The target is a type III toxin-antitoxin system ToxN/AbiQ family toxin from Treponema sp.

Target sequence: MELRYLSQLFYNKYKDCTEILNKGETRPYIILIIEVENKKFAIPIRTNLHKSIDCYESNPQTNSGLDYTKSVVISKEEYIDTTRYPEIEHKEFNYIKFKEKEIKLAFEKFVNDYKKDVIRHNKNPNIPANPRFQYCTLQYFKKELGLE

Starting minibinder: NDDEEDKEIKKQLKAFKKALKKFVKENGKDFDAAQLKELRKMMGPKLAKALSKASDEDFADFLDFLDWADDDEEQLETVKKIKAQ

A model of the two together, with the target as the first chain:
């Protein structure tokens, strides 16, 4: 688990992906490797989280934390910025690190639930897609997730 | 008359959703073939007939949809689409 910015190359590649959170390339991401598709993921830290099962709150004072619905797949190492590091409070990052196992398990479940809904909807479009995933950024990574 | 059948299916959907919530609470959400057979028997006759040709896979997907769907018209339209397929 690492705290990183994403590179300019990443944001240029995905510039038309409206749901991907960008803050002038200063959005902090938690970089995870999970067993789902054996892929590296980045989960953004943001403020003004809505309560849901699809996030992990790390700072209740700012209503901030990890937003699983805005996660992205890191398919190339050059998509991670190596020239600088995000500055968040040490105790916020230490709290996230302390909860790493819980966060990984919850995020793995989220990614699997997303994949199941896509597969189910493709198989039977007469049953609507679950609105839980309506604005999920994983829609831009279906190839990397094995959903094409 | 289509309005009366639609009203009856909506009534049976409402009753079935209530029974389904209780069934999920007691058994979880991942149903085996025996549980799907039991759930089919819990539907009222108009709803059961409308979904009678749905495979167990499509029926399980419909049950999952009912767990999160709030709109009665969307539920009815989904039943009609499954019936027509």
């Amino acid at each position: 688990m690492e705290l990183r910015y994403l590179s300019q190359l990443f944001y240029n590649k995905y510039k038309d992906c409206t749901e991907i959170l960008n803050k002038g390339e200063t959005r902090p991401y938690i970089i995870l490797i999970i067993e789902v598709e054996n892929k590296k993921f980045a989960i953004p830290i943001r403020t003004n989280l809505h309560k849901s099962i699809d996030c992990y709150e790390s700072n209740p004072q700012t209503n901030s934390g990890l937003d699983y619905t805005k996660s992205v797949v890191i398919s190339k190492e050059e998509y991670i910025d190596t020239t600088r590091y995000p500055e968040i409070e040490h105790k916020e990052f230490n709290y996230i690190k302390f909860k790493e196992k819980e966060i990984k398990l919850a995020f793995e479940k989220f990614v699997n639930d997303y994949k199941k809904d896509v597969i189910r909807h493709n198989k039977n479009p007469n049953i609507p897609a679950n609105p839980r995933f309506q604005y999920c950024t994983l829609q831009y990574f279906k190839k990397e997730l094995g959903l094409e | 008359n289509d309005d009366e059948e639609d009203k009856e299916i909506k009534k049976q959907l409402k009753a079935f959703k209530k029974a389904l919530k209780k069934f999920v609470k007691e058994n979880g959400k991942d149903f085996d073939a025996a549980q799907l057979k039991e759930l089919r028997k819990m539907m009222g006759p108009k709803l059961a007939k409308a979904l009678s040709k749905a495979s167990d896979e499509d029926f399980a997907d419909f049950l999952d949809f009912l767990d999160w769907a709030d709109d009665d018209e969307e539920q009815l339209e989904t039943v009609k689409k499954i019936k027509a397929q």

All the structures and binding effects described here are computed predictions, not measurements.

Suppose the binder gets tryptophan in place of Phe65, which rests on the target's Ile127 and Pro128, and glutamine in place of Glu74, which also meets Pro128. What happens to binding?

Result: Predicted binding increases greatly, and this mutant becomes the running best. Both positions keep their partners. Binder Trp68 shifts from the target's Pro128 and Ala129 toward Ile53 and Arg132, while binder Thr78 picks up Pro128. A broader ring and a neutral amide may suit this nonpolar stretch, though their contributions can't be separated.

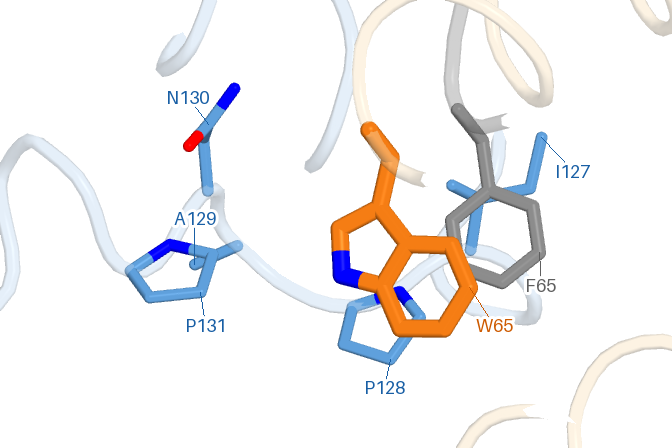
Tryptophan (orange) in place of binder Phe65 (gray), with target residues Ile127 through Pro131 in blue. Only one of the repeated predictions is pictured each time, with dashes for its possible hydrogen bonds; a bond that most other predictions lack is treated as absent in the text.

Binder Glu57 forms a salt bridge with target Lys123, and binder Ala69 grazes target Pro131. Is complex formation favoured or disfavoured by lysine in place of Glu57 and leucine in place of Ala69?

Result: Strongly disfavoured in the prediction, with no reliable binding arrangement. The two lysines may repel, or leucine may crowd the binder's loop.

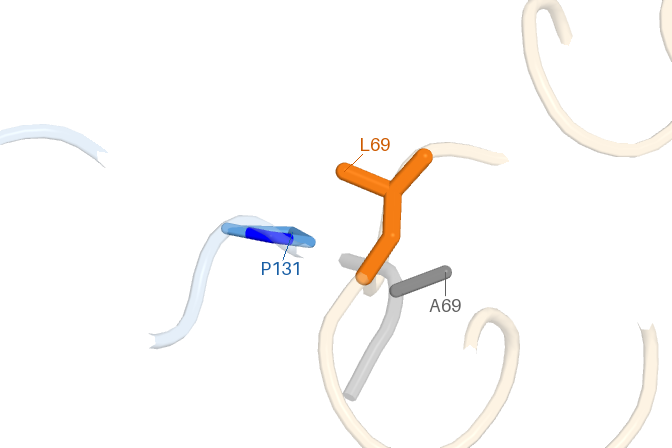
Leucine in place of binder Ala69, overlaid on the earlier pose beside target Pro131.

Binder Trp65 covers the target's Ile127 and Pro128, while Trp68 meets its Ile53, Asn130 and Arg132. How would you describe the impact of lysine in place of Trp65 and leucine in place of Trp68?

Result: Very negative, the prediction suggests. The binder can't be placed with confidence, plausibly because two broad aromatic surfaces vanish together.

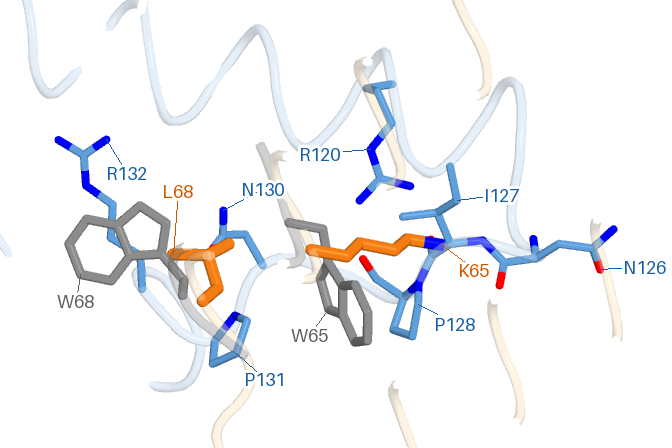
Lysine and leucine in place of binder Trp65 and Trp68, overlaid on the earlier pose near target Ile127, Pro128 and Asn130 through Arg132.

Binder Lys29 sits in a loop near the target's Arg132, another positive charge. Is arginine in place of Lys29 something I'd regret ordering?

Result: No, predicted binding improves, and this is the new running best. Arg29 brushes target Ile53, and binder Asp64 gains a backbone hydrogen bond to target Asn130. The charge is unchanged, so arginine's reach and flat tip may be what helps.

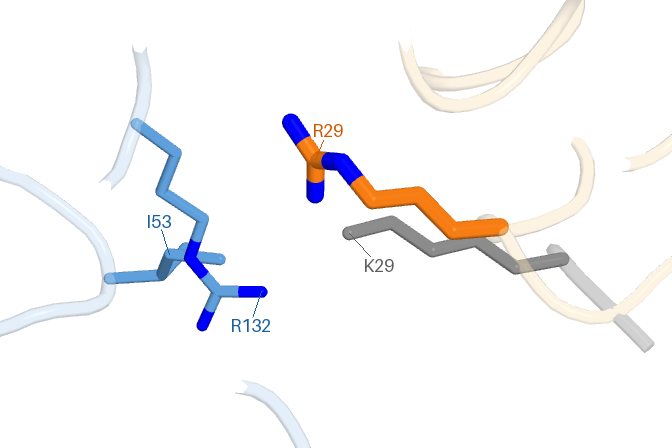
Arginine in place of binder Lys29, with target Ile53 and Arg132.

Binder Trp68 now lies against the target's Ile53, Asn130, Pro131 and Arg132. What happens to binding with phenylalanine in place of Trp68?

Result: Modelled binding increases, and the substitution joins the running best. Phe68 gives up Ile53 but keeps the other partners. The smaller ring may fit this target loop more neatly, though the contacts alone don't explain the gain.

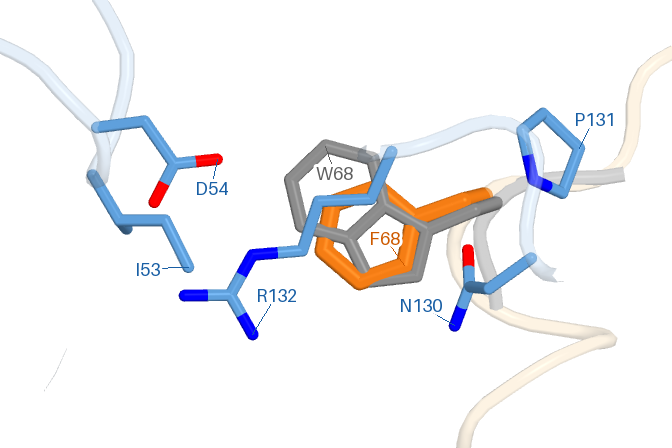
Phenylalanine in place of binder Trp68, with target Ile53, Asp54 and Asn130 through Arg132.

Binder Asp64 has a backbone hydrogen bond to target Asn130, and binder Phe68 lies along Asn130 through Arg132. Is complex formation favoured or disfavoured by glutamine in place of each?

Result: Heavily disfavoured, as computed, and no convincing pose emerges. Trading a ring for a flexible polar side chain is a likely cause, but neither substitution is tested alone.

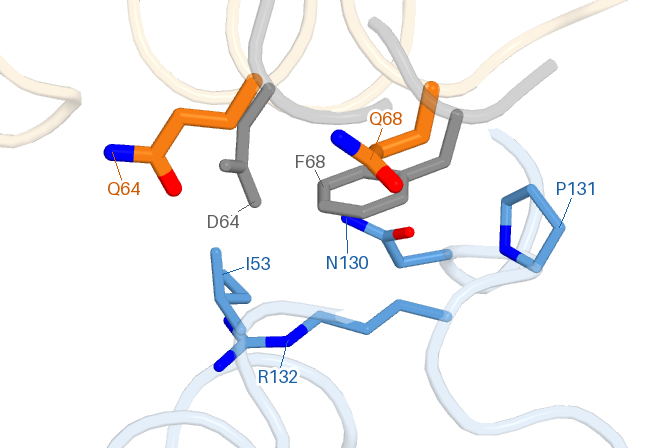
Glutamines in place of binder Asp64 and Phe68, with target Ile53 and Asn130 through Arg132.

Binder Asp58 hydrogen-bonds to target Asn124, and binder Asp61 leans on target Arg120. What is the impact of leucine in place of both aspartates?

Result: Negligible, by prediction, so the running best stands. Both leucines touch the target's Asn124 and Ile127, and Leu61 also meets Arg120 and His121. Binder Phe62 reaches Ile127, and binder Asp64 forms a salt bridge with Arg120. However, the Asp58 hydrogen bond goes, as does binder Gln85's bond to target Asn126, and binder Asp30 nears the like-charged target Asp113. Gains and losses may cancel.

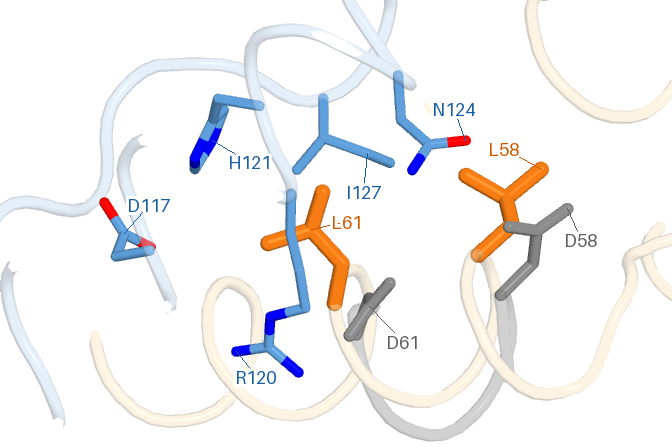
Leucines in place of binder Asp58 and Asp61, with target Asp117, Arg120, His121, Asn124 and Ile127.

Would I regret ordering glutamine in place of binder Asp58, the hydrogen-bond partner of target Asn124?

Result: Probably; predicted binding gets worse. Gln58 only skims the target's Asn124 and Ile127. Binder Asp61 takes over the bond to Asn124, but binder Ile82 loses touch with Ile127. Glutamine seems to offer neither aspartate's short polar link nor leucine's packing.

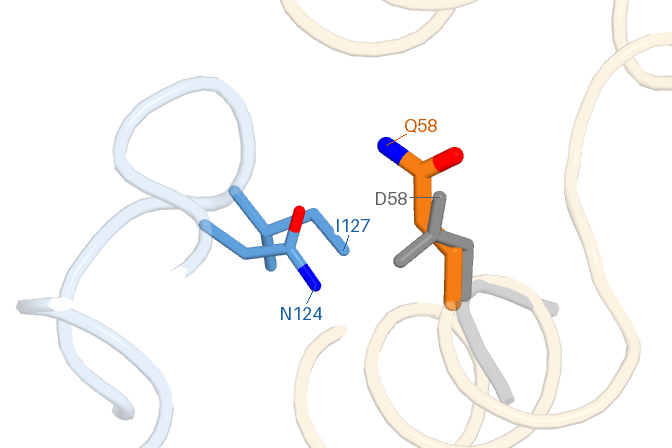
Glutamine in place of binder Asp58, with target Asn124 and Ile127.

Binder Phe68 rests on the target's Asn130 through Arg132, and Lys81, in the binder's fifth helix, on target Asn126. What happens with tyrosine in place of Phe68 and glutamine in place of Lys81?

Result: Computed binding drops sharply, leaving the pose uncertain. The added hydroxyl and the shorter side chain at 81 could each disturb the fit.

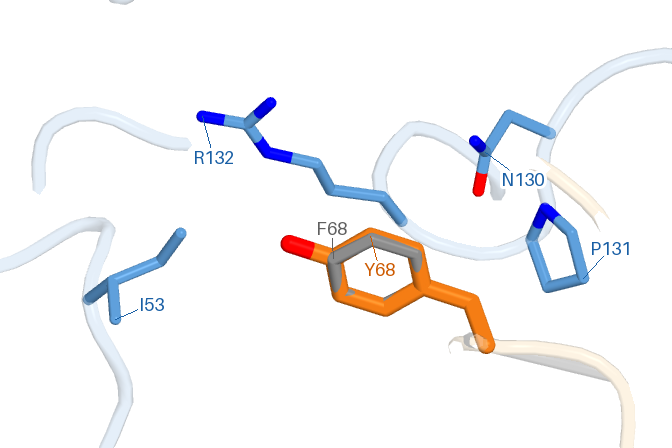
Tyrosine in place of binder Phe68, with target Ile53 and Asn130 through Arg132.

Is complex formation favoured or disfavoured by methionine in place of Phe68, the binder's ring against target Asn130, Pro131 and Arg132?

Result: Strongly disfavoured in the model. Met68 touches the same residues, although binder Arg29 loses target Ile53. Being hydrophobic is apparently not enough; a flat, rigid ring probably matters.

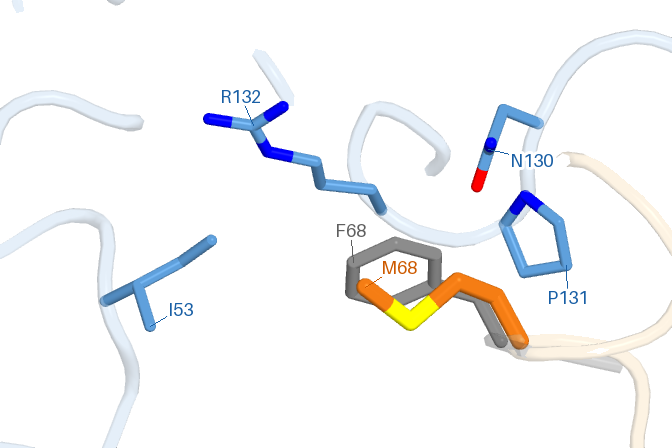
Methionine in place of binder Phe68, with target Ile53 and Asn130 through Arg132.

The binder's Arg29 and Lys81 contact the target's Ile53 and Asn126, respectively. How would you describe the impact of valine in place of each?

Result: Severely negative, by prediction, with no dependable pose. Short, branched valine may fail to span gaps that these long side chains cross, though either site could be responsible.

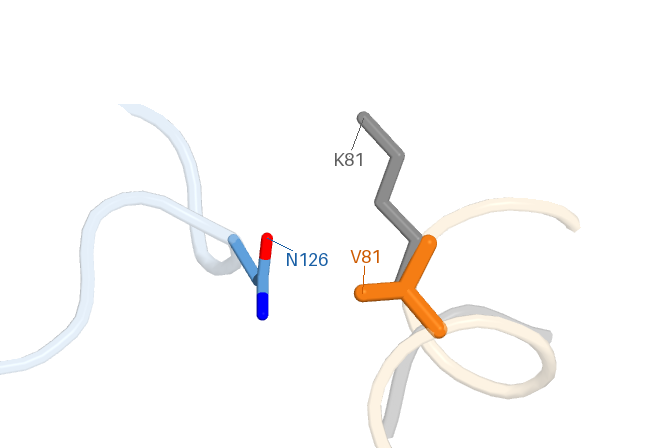
Valine in place of binder Lys81, with target Asn126.

Binder Glu57 pairs with target Lys123, and binder Asp58 with target Asn124. Would I regret ordering tyrosine in place of Glu57 and glutamate in place of Asp58?

Result: Probably; expected binding is much worse. Tyr57 finds no lasting contact, and Glu58 only grazes the target's Asn124 and Ile127. Losing neighbouring polar links together may loosen this end of the binder's fourth helix.

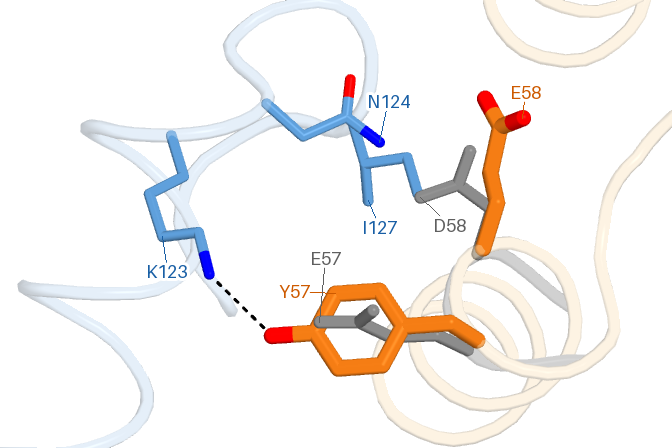
Tyrosine and glutamate in place of binder Glu57 and Asp58, with target Lys123, Asn124 and Ile127.

Take asparagine in place of binder Phe68, which spans target Asn130 through Arg132. What happens to binding?

Result: Predicted binding falls steeply. Asn68 keeps Asn130 and Pro131 but misses Arg132. Binder Arg29 also leaves target Ile53, and binder Asp64 loses its backbone bond to Asn130. A small polar group probably can't fill the ring's space.

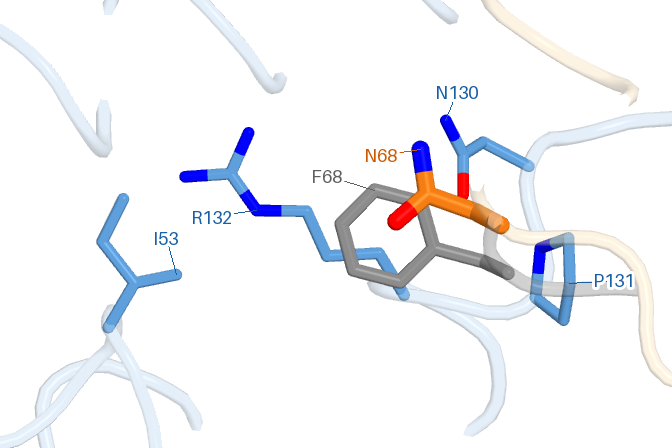
Asparagine in place of binder Phe68, with target Ile53 and Asn130 through Arg132.

Binder Asp30 forms a salt bridge with target Lys109, while binder Lys81 lies against target Asn126. Is complex formation favoured or disfavoured by glutamate in place of Asp30 and arginine in place of Lys81?

Result: Disfavoured, as modelled. Both charges and both interactions survive, so the contacts don't account for the decline.

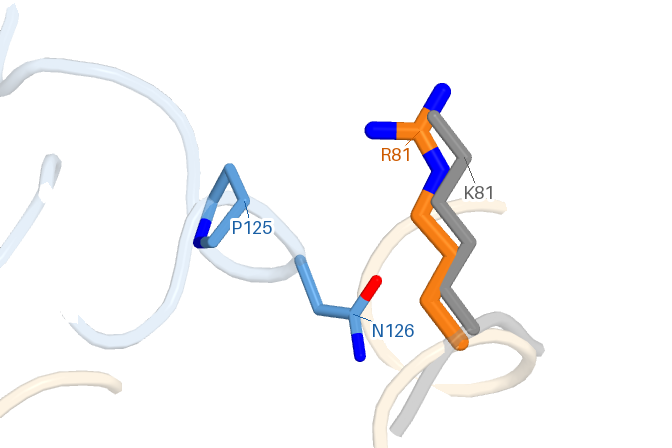
Arginine in place of binder Lys81, with target Pro125 and Asn126.

What is the impact of tyrosine alone in place of binder Phe68, which sits on target Asn130 through Arg132?

Result: Negative, the prediction says, though milder than when paired with glutamine at 81. Tyr68 keeps the ring's partners, but binder Arg29 parts from target Ile53. The hydroxyl may be awkward to accommodate, and the earlier, steeper drop suggests that Lys81 contributes too.

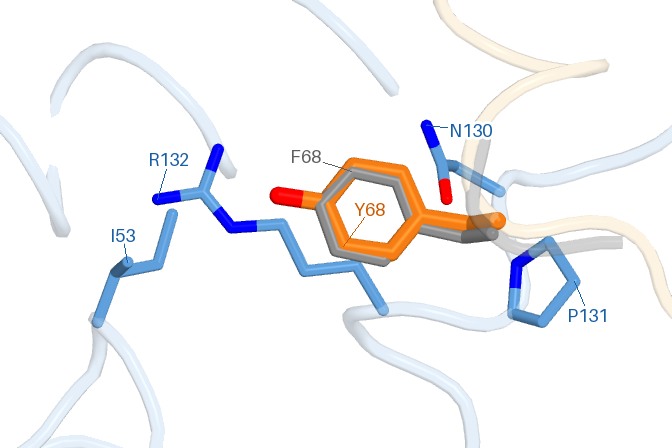
Tyrosine in place of binder Phe68, beside target Ile53, Asn130, Pro131 and Arg132.

Binder Glu57 bridges to target Lys123, and binder Phe68 covers target Asn130 through Arg132. Is a mutant with aspartate in place of Glu57 and leucine in place of Phe68 one I'd regret ordering?

Result: Probably; computed binding is far worse, and no trustworthy pose appears. The missing ring is the likelier cause, given the other mutants at 68, though aspartate's shorter reach may contribute.

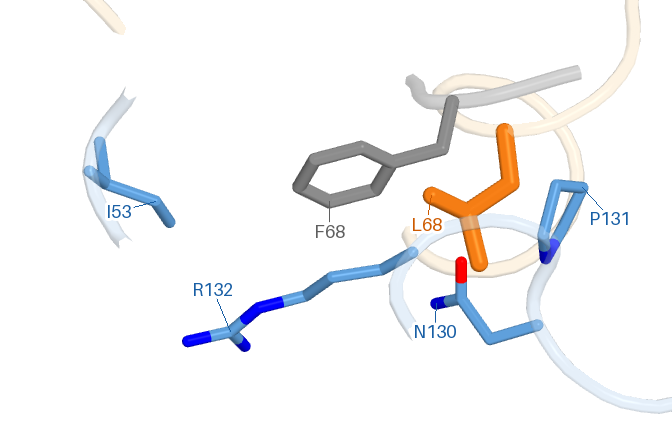
Leucine in place of binder Phe68, overlaid on the earlier pose near target Ile53 and Asn130 through Arg132.

Consider methionine in place of binder Glu57, the salt-bridge partner of target Lys123, and asparagine in place of binder Asp64, which has a backbone bond to target Asn130. What happens to binding?

Result: Predicted binding stays about the same, and the running best is kept. Met57 makes no steady contact, while Asn64 preserves the backbone bond. The salt bridge looks dispensable, unless asparagine offsets its loss.

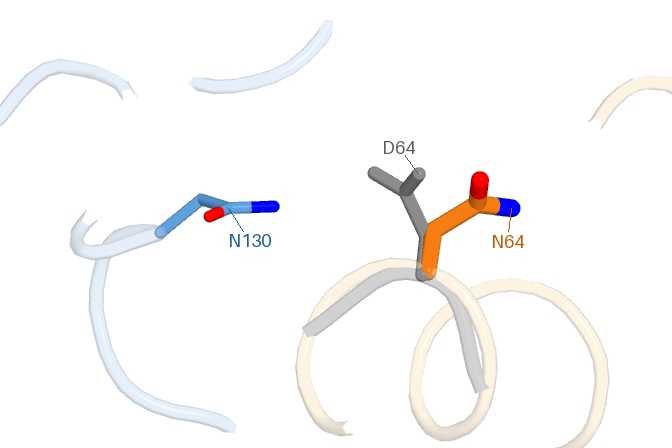
Asparagine in place of binder Asp64, with target Asn130.

The overall best design carries Arg29, Trp65, Phe68 and Gln74. Its interface is confidently modelled, and it is predicted to bind far better than the start.

Final sequence: NDDEEDKEIKKQLKAFKKALKKFVKENGRDFDAAQLKELRKMMGPKLAKALSKASDEDFADFLDWLDFADDDEQQLETVKKIKAQ

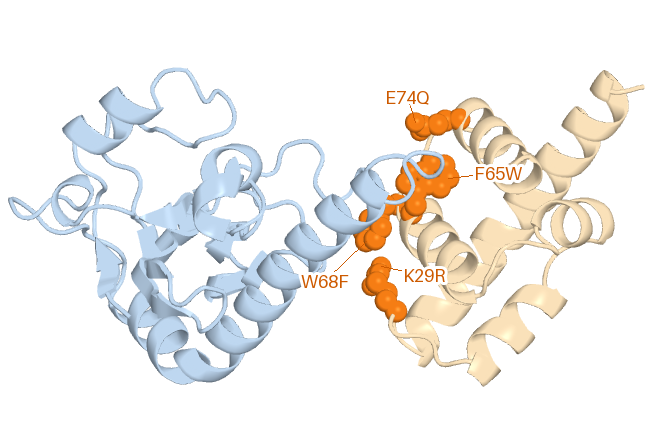
The final complex, with the target pale blue, the binder pale orange and the substituted side chains as orange spheres.

The predictions favour a binder that lays aromatic rings along the target's loop from Ile127 to Arg132. Binder position 68 is the clearest case: phenylalanine beats tryptophan and tyrosine, and every nonaromatic mutant there fares far worse. Trp65 and Gln74, favoured as a pair, meet target Pro128, with binder Thr78 and Ile82 helping Trp65 cover Ile127.

Around that core, the predictions favour long side chains at binder Arg29 and Lys81, reaching target Ile53 and Asn126, and a short aspartate at 58 for target Asn124. The best design also keeps Asp30's salt bridge to target Lys109 and Asp64's backbone bond to target Asn130, while binder Glu57 appears more negotiable. Avoid removing the ring at 68, lengthening the polar side chain at 58 or shortening 29 and 81 together, and don't assume that extra hydrophobic contact will improve predicted binding.